# Side-chain changes in a nanobody against a bacterial sulfur carrier protein

Target, a bacterial sulfur carrier protein: MKLRINGEIREFENNLTNVSELLSALKINSRFVAVELNGKVIYKEDFDKTLIKEGDKVEVVSFVGGG

Starting nanobody, numbered sequentially along the chain: QVQLQESGGGLVMTGGSLRLSCAVSGRIDDNWFFAWFRQAPGKEREFVSGMLAAGSGAYSADSVKDRFTISRDKTKNTVYLQMNSLKPEDTAVYYCAALRISEASSLDSPSSYAYWGQGTQVTVSS

Computed backbone of the complex, before any changes:
């Protein structure tokens, strides 16, 4: 599966189903993450139920830690 | 484009409470994130608390998470920081800041924020 993540094409060995699986595949363990899928903000409570597809455009911004 | 103005700072005793306000002017949609930062004398600005403009998804730094609460009144276009159980180490200038999610590299780095208020002083005496 190929996605555009933060402006760069990323390829994943497995097909990802939803935003939660994407965040796990990106190894994001942040205390908080903001996600924008195809220009729309996705809230944390919707991560598990927001489907993704080949070629989707995702912006992911999180806490880096310590500022 | 977007302008921020803080108010509500002051002098308070240890254990006291204050509520900071940040008046937001300009066009805001759901793709914005608002944050409070603070800067004590001789220290770097540090993230305190932040939230998505839509009102869901708020987060506070570990040092304040049980004592400070960020909120927003969409009708008044105002962001708040409720500060309870204040300690002398909370003494700082508090800044309101805003970013667009698509334009940021991090949520807790001051360099990711394009818009800042002028700051409001909070002093907690023992």
């Amino acid at each position: 599966m190929k996605l555009r993540i933060n402006g760069e094409i990323r390829e994943f060995e497995n097909n990802l189903t939803n935003v939660s699986e994407l965040l796990s595949a990106l190894k994001i363990n942040s205390r908080f993450v903001a996600v924008e899928l195809n220009g729309k903000v996705i809230y944390k409570e919707d991560f598990d139920k927001t489907l993704i597809k080949e070629g989707d455009k995702v912006e992911v911004v999180s806490f880096v830690g310590g500022g | 484009q977007v302008q921020l103005q803080e108010s509500g700072g002051g002098l308070v005793m240890t254990g006291g409470s204050l509520r900071l306000s940040c008046a937001v002017s300009g066009r805001i949609d759901d793709n914005w994130f608002f944050a409070w930062f603070r800067q004590a004398p001789g220290k770097e600005r540090e993230f305190v608390s932040g939230m998505l403009a839509a009102g869901s998804g708020a987060y506070s730094a570990d040092s304040v998470k049980d004592r400070f609460t960020i909120s927003r009144d969409k009708t008044k276009n105002t962001v708040y920081l409720q500060m309870n159980s204040l300690k002398p180490e909370d003494t700082a200038v508090y800044y309101c800041a805003a970013l667009r999610i698509s334009e940021a590299s991090s949520l807790d780095s001051p360099s990711s924020y394009a818009y800042w208020g002028q700051g409001t002083q909070v002093t907690v005496s023992s």

All structures and effects were computed, with each outcome drawn from a comparison of predicted interfaces rather than from measurement.

1. Introducing A to L at position 104 and S to K at position 106 sharply lowered predicted binding relative to the starting design, the first incumbent. In the binder's CDR3, A104 had grazed target V61 and S106 had rested against target V64. The variant could not be placed with confidence. Either larger side chain may have crowded this stretch of the target.

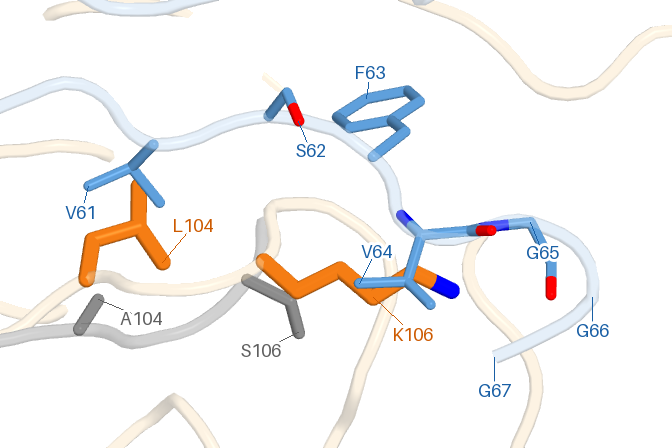
A to L at 104 and S to K at 106, overlaid on the earlier pose near target V61 and V64, with old side chains gray, new ones orange and target residues blue. Each close-up shows one of several predicted models, with close polar atoms joined by dashes; only those that persist from model to model count as bonds in the text.

2. With Y to K at position 59, the modelled interaction lost strength against the incumbent. This CDR2 tyrosine had lain against target R31, F32 and F63, and the lysine variant had no reliable pose. A positive charge was probably ill suited to a site formed by an arginine and two phenylalanines.

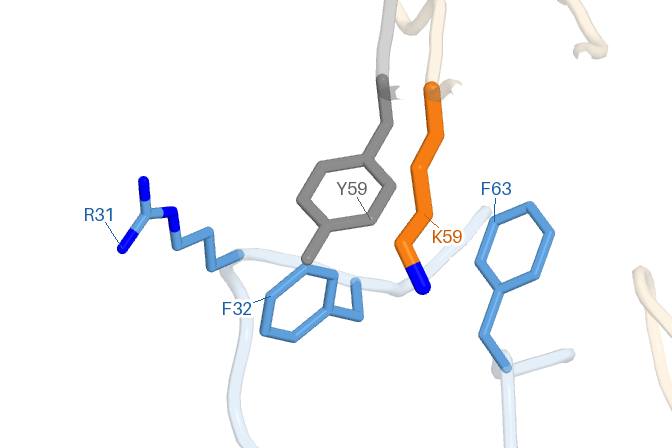
Y to K at 59, with target R31, F32 and F63.

3. Y to V at position 59, together with S to P at position 102, came out far behind the incumbent in prediction. S102 in CDR3 had contacted target E59, and the variant's placement was uncertain. Valine removed an aromatic ring and proline restricted the loop backbone, but this round could not separate their effects.

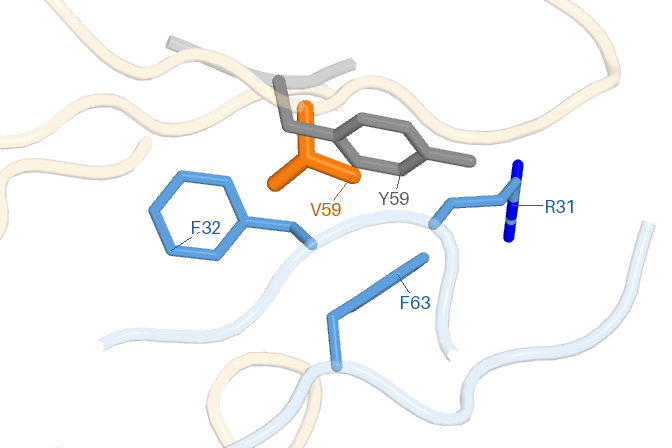
Y to V at 59, with target R31, F32 and F63.

4. Introducing S to A at position 106 lowered predicted binding. The serine had touched target V64, and the alanine variant yielded no dependable pose. The lost hydroxyl may have helped shape CDR3, since a simple contact with valine did not explain a preference for serine.

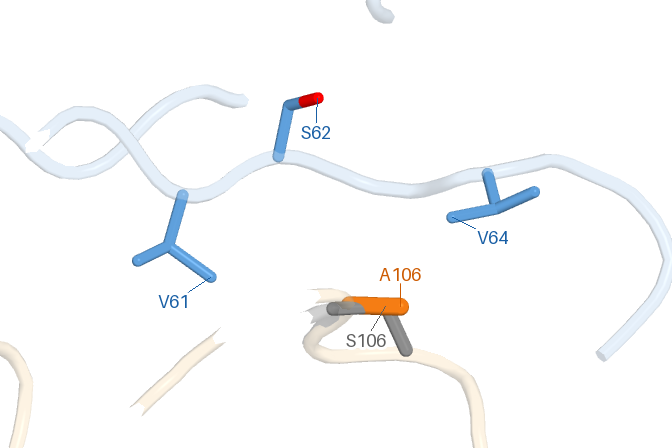
S to A at 106, overlaid on the earlier pose near target V61, S62 and V64.

5. The variant with S to L at position 106 and D to Y at position 108 lost much of the incumbent's computed strength. Binder D108 had lain against target F63 and hydrogen-bonded to the backbone of V64 and G65. No convincing complex emerged. Lost hydrogen bonds or added bulk near the target's C-terminal tail could have been responsible.

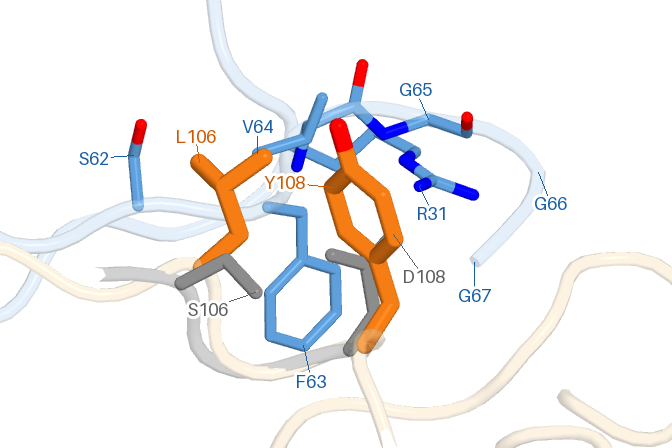
S to L at 106 and D to Y at 108, overlaid on the earlier pose near target F63, V64 and G65.

6. S to A at position 56 came out about level with the incumbent in prediction and was not retained. Both side chains at this CDR2 position met target Y43, suggesting that the contact did not need a hydroxyl.

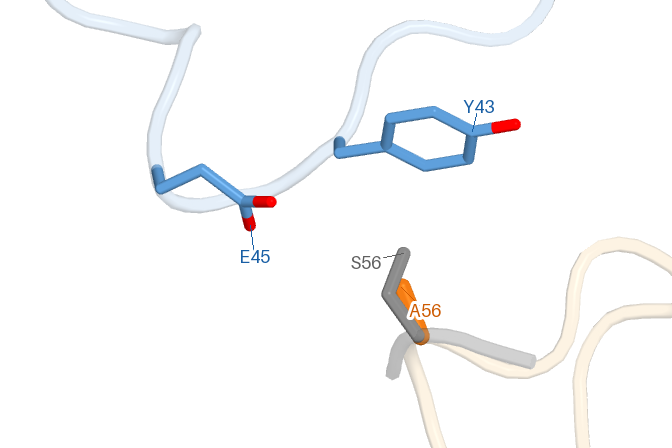
S to A at 56, with target Y43 and E45.

7. Introducing D to S at position 108 greatly reduced predicted binding and left the pose unresolved. A carboxylate can accept hydrogen bonds from consecutive backbone NH groups, such as those of target V64 and G65. The shorter, neutral serine was probably unable to reproduce that arrangement.

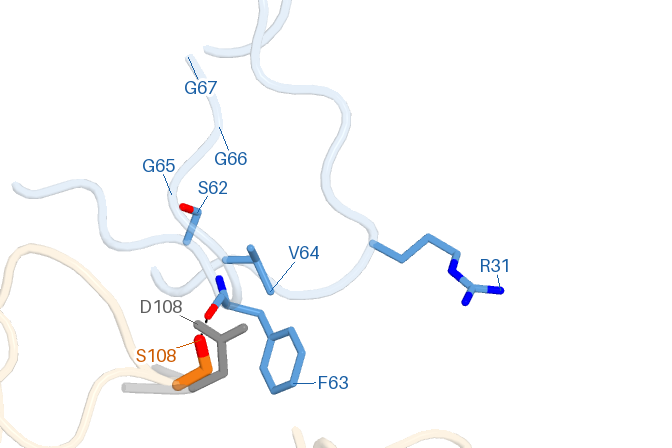
D to S at 108, with target F63, V64 and G65.

8. With A to Y at position 104 and L to T at position 107, the modelled interaction became far weaker. L107 in CDR3 had nestled among target F32, V61, S62 and F63, with a main-chain hydrogen bond to S62. The variant had no trustworthy pose. Threonine may have underfilled this hydrophobic site, or tyrosine may have been too large beside target V61.

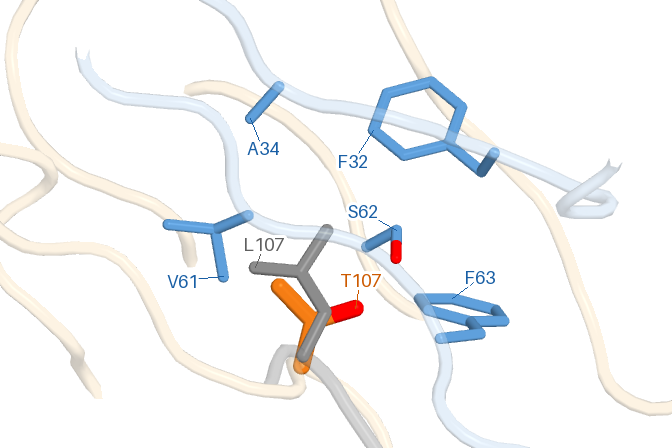
L to T at 107, overlaid on the earlier pose near target F32, V61, S62 and F63.

9. N to Y at position 31 fell far behind the incumbent in prediction. The CDR1 asparagine had hydrogen-bonded to the backbone of target G39, whereas the tyrosine variant could not be positioned reliably. The long phenolic side chain may not have fitted against this target loop.

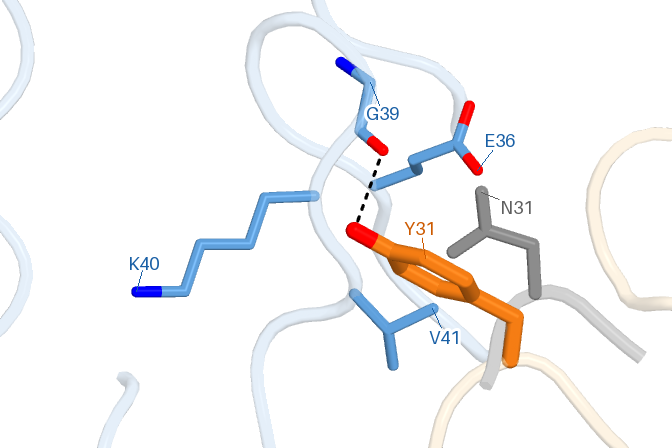
N to Y at 31, with target E36, G39 and V41.

10. Introducing D to E at position 30 and N to H at position 31 raised predicted binding, and this variant became the incumbent. Binder D30 had brushed target V41, and E30 lightly touched both V41 and Y43. H31 exchanged the asparagine's bond to G39 for a hydrogen bond to target E36, and lay against E36 and V41. Binder I101 also gained contact with E36. An imidazole offers both a hydrogen-bond donor and a flat packing face, which plausibly suited this site, although the two changes were not separated here.

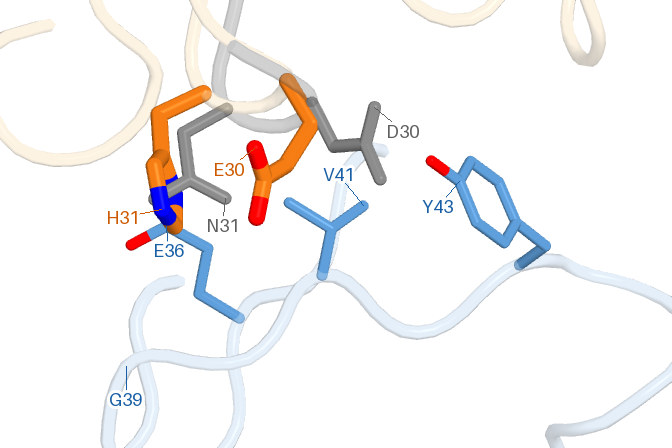
D to E at 30 and N to H at 31, with target E36, G39, V41 and Y43.

11. The variant with H to K at position 31 and L to Y at position 52 lost much of the new incumbent's computed strength. L52 in CDR2 had contacted target F32 and Y43, and the variant found no settled pose. Lysine lacked the ring that had met target E36 and V41, while tyrosine may have crowded the two aromatic residues. Neither could be singled out.

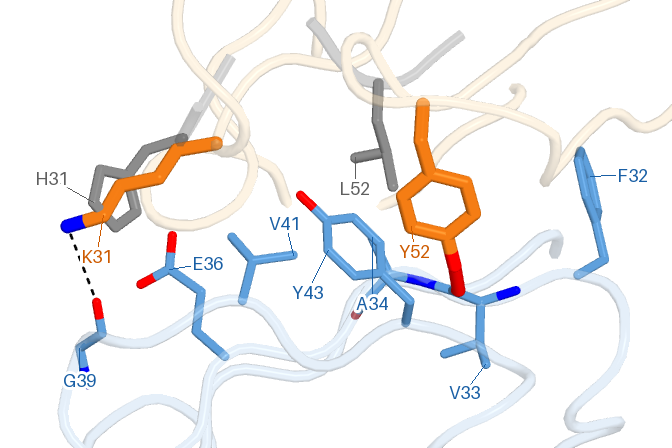
H to K at 31 and L to Y at 52, with target F32, E36, V41 and Y43.

12. D to L at position 108 came out far behind the incumbent in prediction, without a credible pose. Leucine resembles aspartate in shape, but its side chain cannot hydrogen-bond to the backbone of target V64 and G65. Together with the serine result, this pointed to a need for the carboxylate.

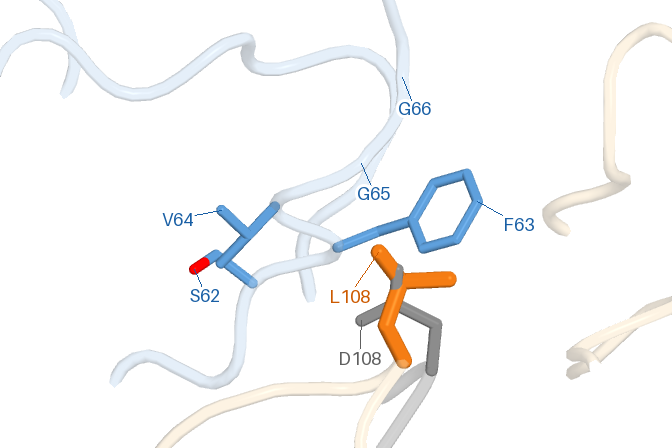
D to L at 108, with target F63, V64 and G65.

13. Introducing L to Y at position 107 sharply lowered predicted binding, and the complex could not be modelled confidently. The space among target F32, V61, S62 and F63 seemed matched to leucine. A larger, rigid ring may have disturbed both the packing and the main-chain bond to S62.

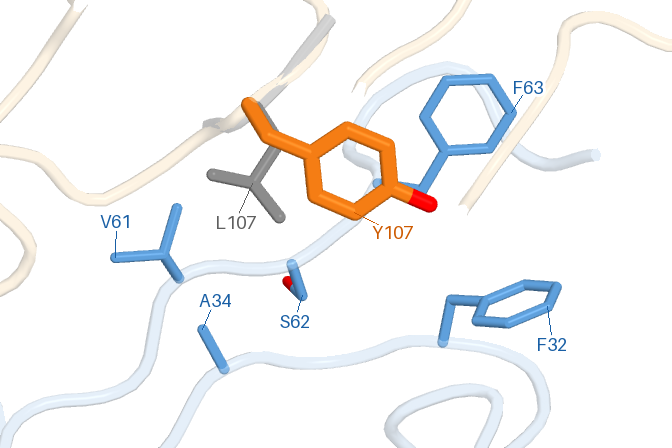
L to Y at 107, with target F32, V61, S62 and F63.

14. With Y to V at position 59 alone, the modelled interaction gained strength, and the variant became the incumbent. Valine kept the contacts with target F32 and F63 but gave up the tyrosine's packing against target R31 and a hydrogen bond it had made there in the previous incumbent. The backbone of binder S60 bonded to R31 instead, and D108 took over from S106 in contacting target V64. A compact hydrophobic residue apparently sufficed for the phenylalanines while letting the arginine reach the framework. This cast suspicion on the proline in round 3, although CDR1 had also changed since then.

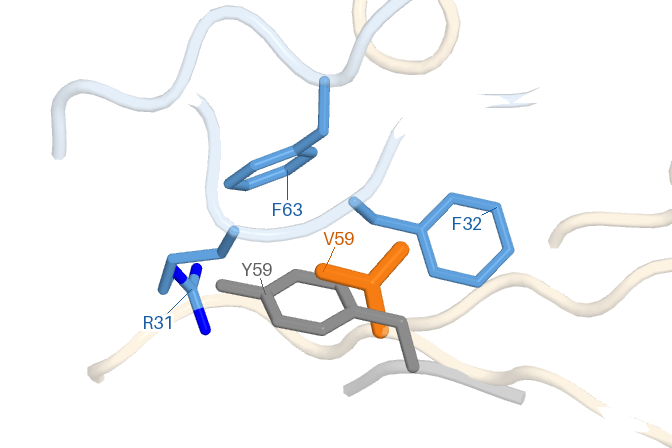
Y to V at 59, with target R31, F32 and F63.

15. H to N at position 31, restoring the original residue, fell far behind the incumbent in prediction. Asparagine still contacted and hydrogen-bonded to target E36 but no longer reached V41. Binder E30 also lost its packing against V41, and I101 its contact with E36. Because the hydrogen bond survived, the histidine's advantage probably lay in the packing around its ring.

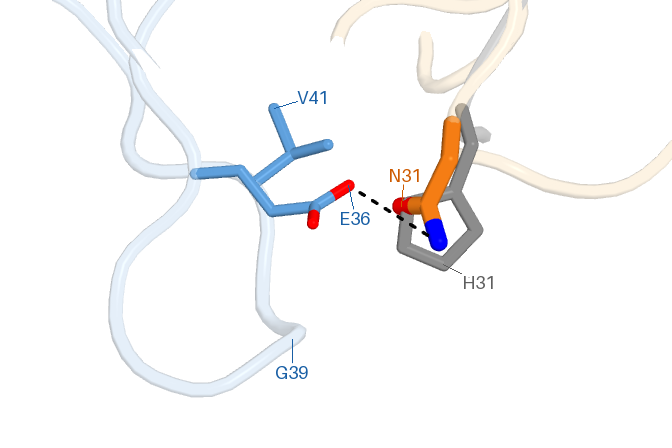
H to N at 31, with target E36, G39 and V41.

16. Introducing E to L at position 30 lowered predicted binding. In the incumbent, the glutamate had settled against target V41, whereas leucine only skimmed V41 and Y43. Binder S106 regained its contact with target V64, which did not offset the loss. A flexible, polar side chain may have suited this edge of the interface better than a branched hydrophobic one.

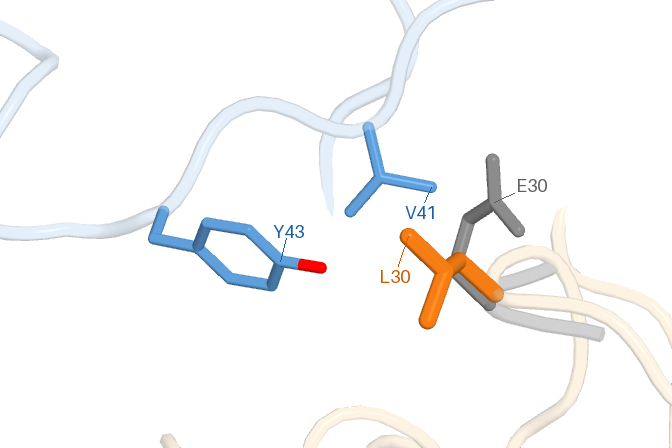
E to L at 30, with target V41 and Y43.

17. With A to G at position 54, the modelled interaction gained strength over the incumbent, and the change was retained. The CDR2 alanine had rested on target Y43, whereas glycine scarcely touched it, and binder S56 lost its contact with Y43 as well. The contacts did not explain the gain, though glycine may have relieved strain in the loop.

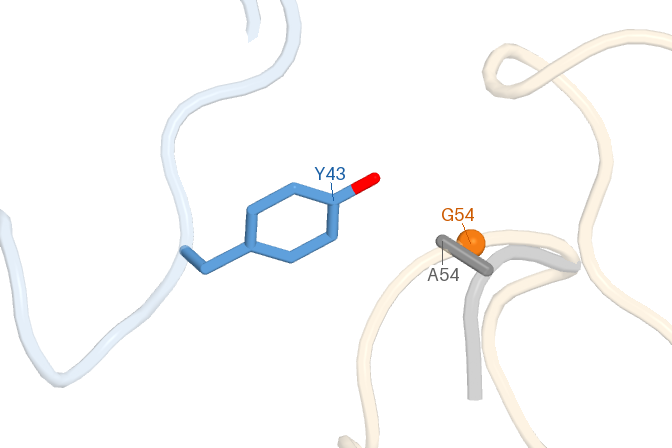
A to G at 54, with target Y43.

The best design overall was the round 17 variant, which carried D to E at position 30, N to H at position 31, A to G at position 54 and Y to V at position 59. It was predicted to bind far better than the starting design, and its interface was modelled with confidence.

Final sequence: QVQLQESGGGLVMTGGSLRLSCAVSGRIDEHWFFAWFRQAPGKEREFVSGMLAGGSGAVSADSVKDRFTISRDKTKNTVYLQMNSLKPEDTAVYYCAALRISEASSLDSPSSYAYWGQGTQVTVSS

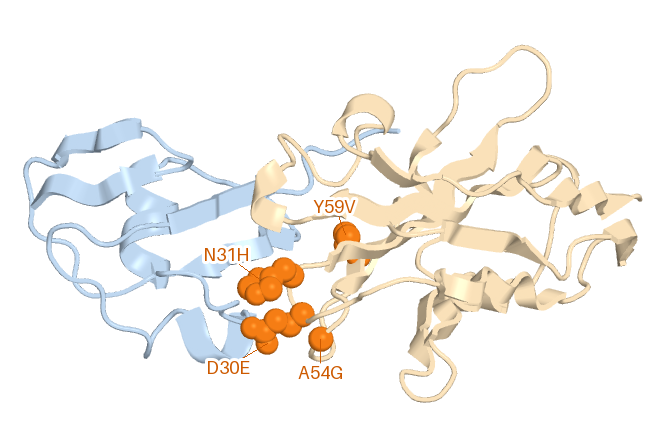
The final complex, with the target pale blue, the binder pale orange and side chains that differ from the start shown as orange spheres.

Against this target, the predictions favored hydrophobic cover for F32 and F63, supplied by binder F33, F47, L52, V59 and L107, with polar partners around it. In CDR3 they favored leucine at 107, bonded through its main chain to target S62, and aspartate at 108 to engage the backbone of target V64 and G65. In CDR1 they favored histidine at 31, to hydrogen-bond to target E36 and pack against V41, with glutamate rather than leucine at 30. Valine at 59 accompanied an arrangement in which target R31 met the backbone of binder S60 and, in the final model, formed a salt bridge with binder D62. Near target Y43, glycine was preferred at 54, and serine or alanine served equally at 56.

The predictions argued against lysine at 59, tyrosine at 31 or 107, asparagine in place of histidine at 31, alanine at 106, and loss of the carboxylate at 108. Larger residues at 52, 104 and 106, lysine at 31, threonine at 107 and proline at 102 fared poorly only in paired changes, so the evidence against each was less direct.